# Reading an interface, one set of mutations at a time

The surface our binder covers is a stretch of strands and their connecting loops, where prolines and other nonpolar side chains lie among polar and charged ones. It belongs to a DUF4348 domain-containing protein from Pseudoduganella.

Here is the target: MKFQQIITLFFALSASMPWPAQAAAACPADFKAFVGKFESDPAFQRKHTRFPLAASRIDNQSQDEPFEVKYVIQDTSDKDAQRATWPTRARQASAGLKRTIAPEPGGVRAVTFSQPGTDYMFSFYFKKAGACWALVRFADHSL

And here is the starting minibinder, 80 residues forming two helices and an acidic tail: MSLTEMLMEIEEEVREMKKELYRLYKFVKAEAKNNEEAKEMLQILKEILIGFNAAIFALKQLLAKQFDDDDDDDDDDDDD

Predicted structure:
């Protein structure tokens, strides 16, 4: 049986289709689709989060200015990392969070969550990183 | 200047006014410990700040709508 030509065709086809790498390289070009995957896939979320992660919060305790305090989240084991964790769909529902995606200067995209009727609001900021996006900043706008 | 640029500038101006309101809030909060009139003022200032957060969020929703309306799945829209 001379299946060498057929085997060579299938072998070449198999060699040209390294399935895991192609699936991992399929970053959604549409930012809305990227956000959906970032929210639902913890491995994708960690891969597309830039550490050290720039962060900020409002200081309403000190008499000194500034009111905005900047800090850095070193990695996922940082005690402050849980404050900057993307809310799950269940948390968004139970807290009544609304979400919106808006442009920012410099090609940045912001995803902002807000609990209507309260001061609770926070944002995740993404920059283009090659063919994909990366989370580069978190800001807690709450009092 | 485009609608998007106008909205981004207005959002920045609202955020700058919110910074000044935070400054006032901190001042009143320090006085509210032993002053009932200051406690009432603090509550009003908190409600104003909640209103500013709502305004900023709404401006972002307007910005999002500009992107969503321009992000046509069939970008072959003949209107361009």
């Amino acid at each position: 049986m001379k299946f060498q030509q057929i085997i060579t065709l299938f072998f070449a086809l198999s060699a040209s289709m390294p399935w895991p790498a192609q699936a991992a390289a399929a970053c959604p070009a549409d930012f809305k689709a990227f956000v959906g995957k970032f929210e639902s896939d913890p491995a994708f979320q960690r891969k597309h989060t830039r550490f050290p992660l720039a962060a900020s919060r409002i200081d309403n305790q000190s008499q000194d200015e500034p009111f905005e305090v900047k800090y850095v989240i070193q990695d996922t084991s940082d005690k402050d990392a849980q404050r900057a964790t993307w809310p799950t769909r269940a948390r968004q529902a139970s807290a009544g969070l609304k979400r919106t995606i808006a442009p920012e200067p410099g090609g940045v995209r912001a995803v902002t969550f807000s609990q209507p009727g309260t001061d609770y609001m926070f944002s995740f900021y993404f920059k283009k990183a090659g063919a994909c996006w990366a989370l580069v900043r978190f800001a807690d706008h709450s009092l | 200047m485009s609608l998007t640029e106008m909205l981004m500038e207005i959002e920045e101006e609202v955020r700058e006014m919110k910074k000044e309101l935070y400054r006032l809030y901190k001042f009143v909060k320090a006085e509210a410990k032993n002053n009932e009139e200051a406690k009432e003022m603090l509550q009003i200032l908190k409600e104003i700040l909640i209103g500013f957060n709502a305004a900023i969020f709404a401006l972002k929703q307007l910005l999002a709508k500009q992107f969503d309306d321009d992000d046509d799945d069939d970008d072959d829209d003949d209107d361009d």

Every structure and binding verdict you will see is a computed prediction, with nothing measured. Mutations always refer to the binder, and each design is built on and compared with the incumbent, the best design so far.

## 1. R15->A + K19->Q + K26->L

The predicted binding outlook for R15->A + K19->Q + K26->L is likely neutral, so we keep the starting design. All three sit on the first helix. R15 only grazes the target's E104, and glutamine at 19 rests on the target's F67 as lysine does. Leucine at 26 stays against the target's N60 but cannot make lysine's hydrogen bond to the S62 backbone. The binder's Y22 gains a hydrogen bond to the target's D59 backbone, which may compensate.

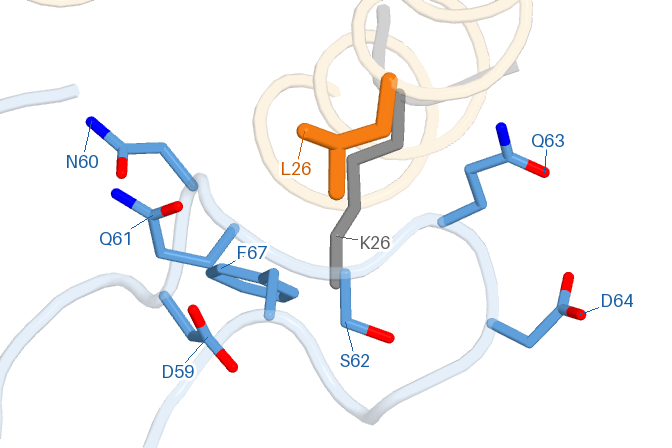
K26->L beside target residues D59, N60 and S62, with the old side chain gray, the new one orange and the target blue. These views use one predicted model apiece and draw its polar contacts as dashes; the description keeps to bonds found in a majority of the models.

## 2. K26->Y + K60->S + D71->H

With K26->Y + K60->S + D71->H, predicted engagement of the target wanes sharply. No reliable pose emerges, so we can only ask what is given up. K26 loses the amine that bonds to the target's S62 backbone. On the second helix, serine is too short and lacks the charge to reproduce K60's salt bridge with the target's E104. Removing the tail's D71 from near the target's D30 ought to ease repulsion, but cannot be judged separately.

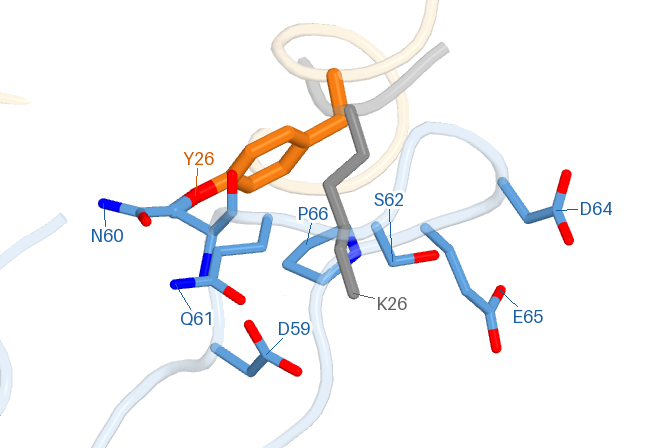
K26->Y near target residues D59, N60 and S62.

## 3. K60->T + L63->F

Upon K60->T + L63->F, the complex is predicted to form far less readily. Again the binder cannot be placed with confidence. In the incumbent, K60 lies across the target's A102 and T112 and pairs with E104, while L63 touches the target's P103. Both this design and the previous one remove K60, which makes its loss a suspect, though the bulkier phenylalanine could also be responsible.

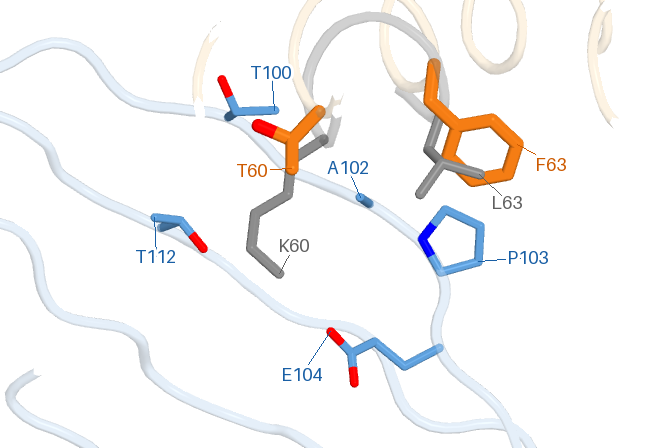
K60->T + L63->F near target residues A102, P103, E104 and T112.

## 4. K19->R + A64->V

K19->R + A64->V is predicted to be unfavorable for binding. Arginine preserves the contact with the target's F67. Valine, on the second helix, presses against the target's T100 and I101, which alanine merely brushes. The binder's Q61 then loses T100 while K60 picks it up. Perhaps the branched side chain crowds this spot; added contact need not mean a better fit.

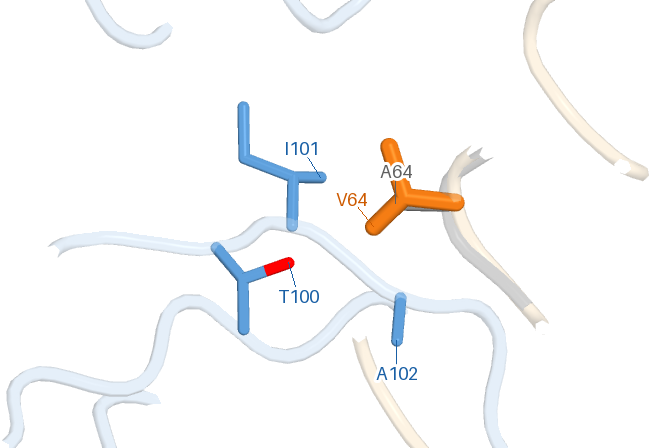
A64->V against target residues T100 and I101.

## 5. K19->A + A30->G + L63->H

Predicted binding by the K19->A + A30->G + L63->H variant trails that of the incumbent. The contacts offer little explanation: position 19 still meets the target's F67, 30 still skims Q63, and 63 still meets P103. Glycine may loosen the first helix, or polar histidine may suit a proline ring less well than leucine.

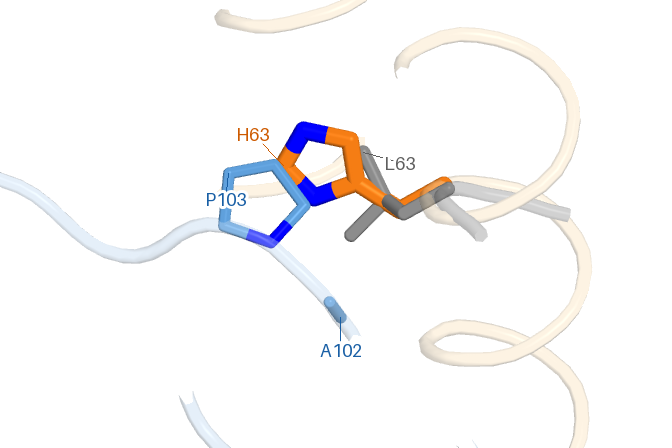
L63->H beside target residues A102 and P103.

## 6. E11->A + I56->A

For the E11->A + I56->A variant, the predicted strength of binding shrinks. Alanine at 11 removes a negative charge near the target's E104, which should help. But I56, on the second helix, nestles against the target's M121, and alanine scarcely reaches it. The lost hydrophobic packing plausibly outweighs any electrostatic relief.

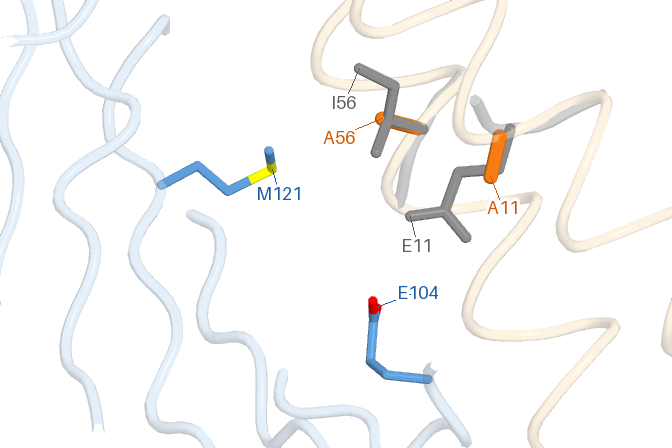
I56->A + E11->A with target residues M121 and E104.

## 7. M8->F + Q61->E

For M8->F + Q61->E, the computed binding outlook is likely positive, and this becomes our incumbent. Near the start of the first helix, phenylalanine covers the same target stretch as methionine, P103, E104 and P105. A flat aromatic ring is a natural partner for prolines. Glutamate at 61 keeps the contact with the target's T100 and puts negative charge in the neighborhood of K98. Either mutation could account for the gain.

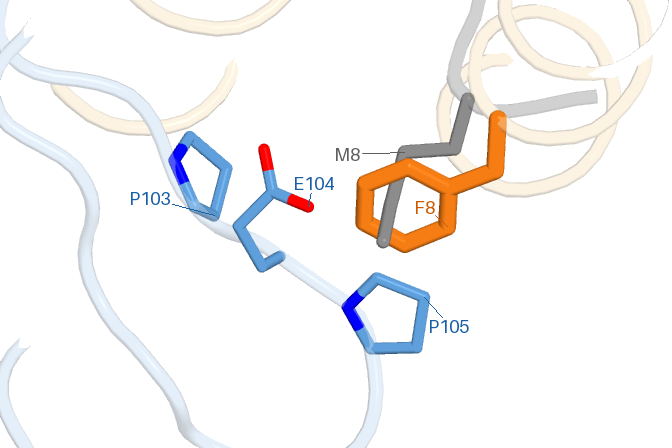
M8->F over target residues P103, E104 and P105.

## 8. I50->V + D73->I

Modelled engagement of the target by the I50->V + D73->I variant weakens. From the second helix, I50 spans the target's G117, T118 and D119 loop; valine, one carbon smaller, lets go of D119. Other contacts slip too, including binder L49 on target L143 and binder Y22 on target I58. This loosening seems to cost more than is gained by taking D73's charge away from the target's D30.

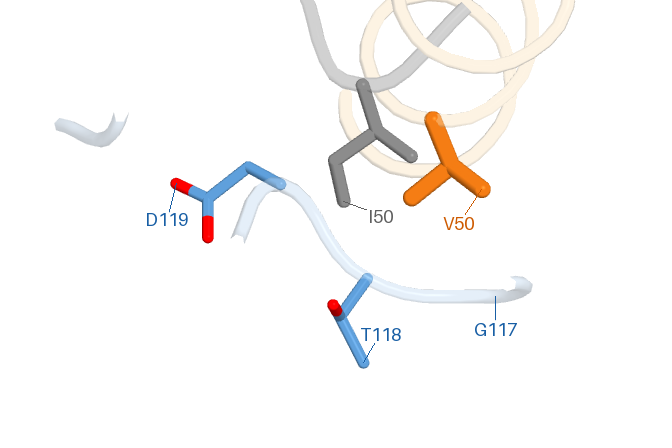
I50->V at the target loop of G117, T118 and D119.

## 9. F27->Y + L63->T

Upon F27->Y + L63->T, the complex is expected to form less readily. On the first helix, F27 hardly contacts the target's Q63, and tyrosine finds no stable partner. Threonine at 63 still touches the target's P103, but offers less nonpolar surface than leucine. Together with the histidine design, this suggests that polarity is unwelcome here, although neither tests it alone.

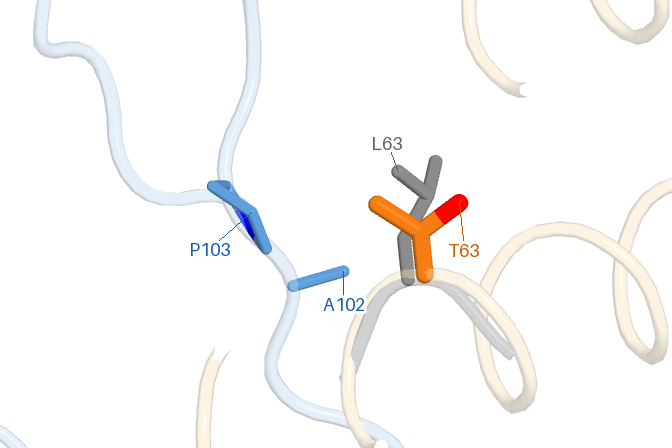
L63->T next to target residues A102 and P103.

## 10. F8->Y + K26->T

F8->Y + K26->T is computed to be unfavorable for binding. Tyrosine stays on the target's E104 and P105 and adds a hydrogen bond to the P103 backbone. The larger change is at 26. Here the incumbent's lysine lies along the target's N60, S62 and Q63 and bonds to the backbone of S62 and E65, whereas threonine only skims the loop. Leucine was tolerated in design 1, so reach may matter as well as charge.

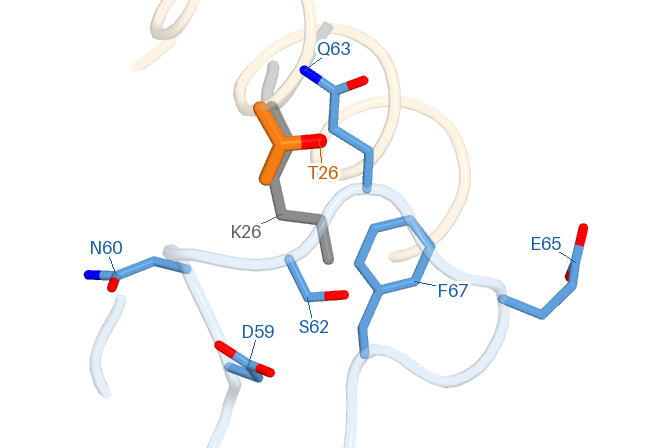
K26->T facing target residues N60, S62, Q63 and E65.

## 11. Y22->V + D75->F + D80->N

Predicted binding by the Y22->V + D75->F + D80->N variant surpasses that of the incumbent, and we carry all three mutations forward. Y22, on the first helix, touches the target's I58 and L143 and hydrogen-bonds to N60. Valine instead sits on I58 and F67, and the binder's K26 gains a salt bridge with the target's D59. The smaller side chain may let the helix settle differently. Neither new tail residue holds a lasting contact, but both remove negative charge, so we cannot credit valine alone.

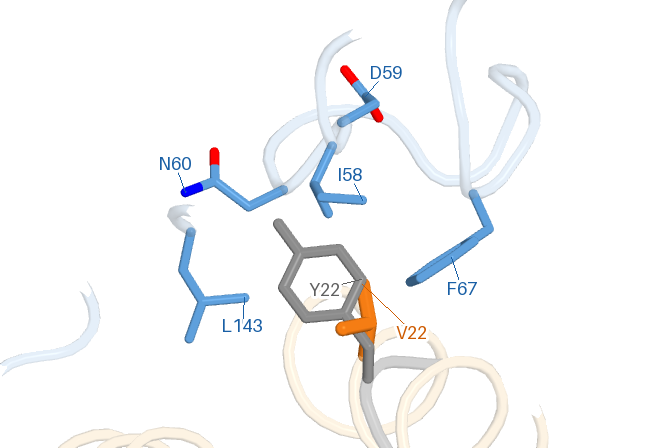
Y22->V among target residues I58, D59, N60, F67 and L143.

## 12. D74->G + D76->G

For the D74->G + D76->G variant, the predicted strength of binding stays about the same, and the incumbent stands. These tail positions have no persistent target contact before or after. Trimming the tail's charge, at least here, appears to achieve little.

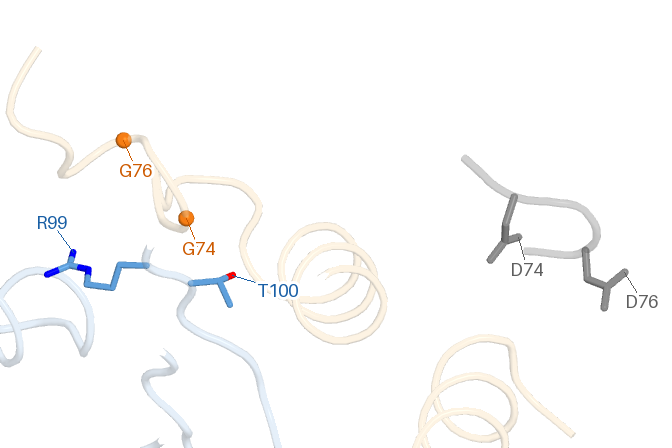
D74->G + D76->G with target residues R99 and T100, the old binder laid onto the new pose.

## 13. F8->L + V22->A + E61->M

The modelled binding outlook for F8->L + V22->A + E61->M is likely negative, by a wide margin. Leucine at 8 retains only a glancing touch on the target's P103. Alanine at 22 keeps the target's F67 but loses I58. Methionine forfeits the salt bridge that E61 makes with the target's K98 in the incumbent. The binder's K18 also loses its hydrogen bond to the target's H141 backbone. With several sites weakened together, the damage is probably shared.

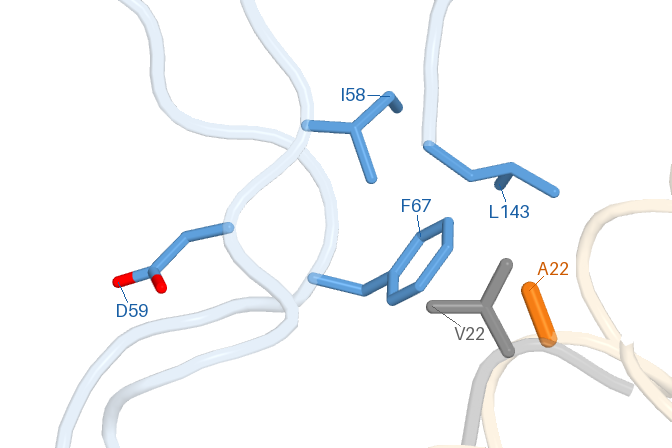
V22->A near target residues I58 and F67.

## 14. F8->N + D68->E

With F8->N + D68->E, predicted engagement of the target declines. Small, polar asparagine leaves the target's P103 to P105 stretch uncovered, and the binder's L63 also comes off P103. At the end of the second helix, glutamate preserves D68's salt bridge with the target's K32, and the binder's K46 gains one with the target's D119. Losing the ring is therefore the likelier cause.

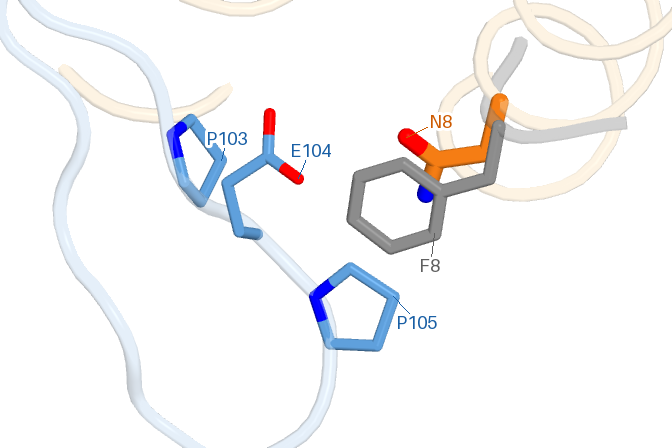
F8->N opposite target residues P103, E104 and P105.

## 15. I56->F + F57->G + L63->F

Upon I56->F + F57->G + L63->F, the complex is predicted to form much less readily. There is no trustworthy pose to inspect. In the incumbent, F57 spreads over the target's strands, touching K98 through T100, T112 through S114, and M121. Glycine erases that packing and may destabilize the helix. This is the obvious suspect, but the new rings at 56 and 63 could also crowd the target's M121 and P103.

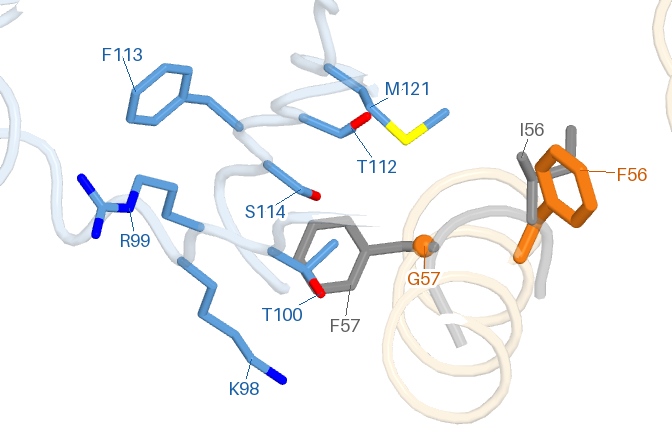
F57->G + I56->F near target residues T100, T112, S114 and M121, the variant laid onto the earlier design's pose.

## 16. F8->I + F67->Q

F8->I + F67->Q is expected to be unfavorable for binding. Isoleucine reaches only P105 of the target stretch that phenylalanine covers. At the binder's position 67, on the second helix, glutamine keeps the target's P103 but loses R109, whose charged group can interact well with an aromatic ring. Both mutations reduce coverage around the prolines, and either could explain the drop.

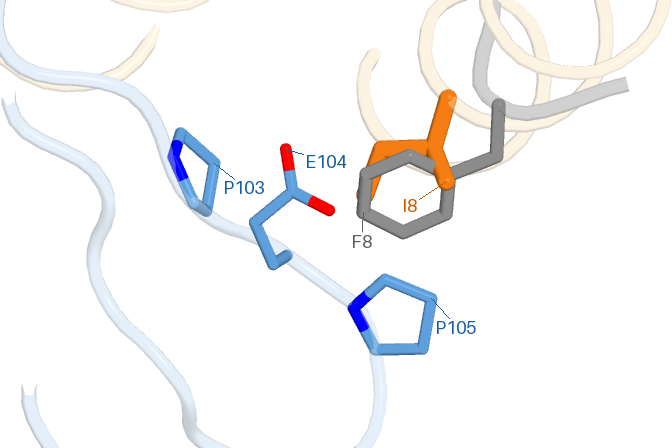
F8->I beside target residues P103, E104 and P105.

## What this target wants

The best design is number 11, carrying M8->F + Y22->V + Q61->E + D75->F + D80->N. It is predicted to bind far better than the start, with a confidently modelled interface.

Its sequence is: MSLTEMLFEIEEEVREMKKELVRLYKFVKAEAKNNEEAKEMLQILKEILIGFNAAIFALKELLAKQFDDDDDDDFDDDDN

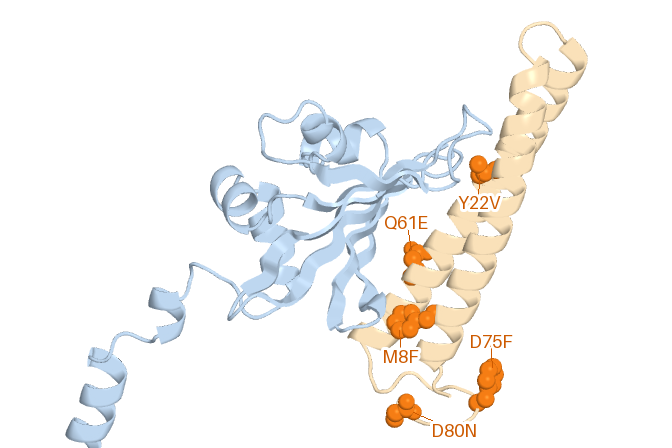
The final complex, with the target pale blue, the binder pale orange and the side chains changed from the start as orange spheres.

Most mutations came in groups, so these lessons are inferences. The predictions favor a hydrophobic center, with binder F57 on the target's strands, I56 on M121 and I50 on the G117 to D119 loop. They favor phenylalanines at binder positions 8 and 67 and leucine at 63 around the target's P103, and a compact valine at 22 against the target's I58 and F67.

Around that packing, they favor complementary charges: binder K26 with target D59, binder K60 with target E104, binder E61 with target K98, and binder D68 with target K32. Binder positions 15, 74 and 76 look tolerant.

The predictions argue against shrinking the central hydrophobic residues, giving up the ring at 8, putting short side chains at 26 or 60, and making 63 polar or bulkier. Above all, they discourage trading away established packing for one extra hydrogen bond or one less repulsive charge.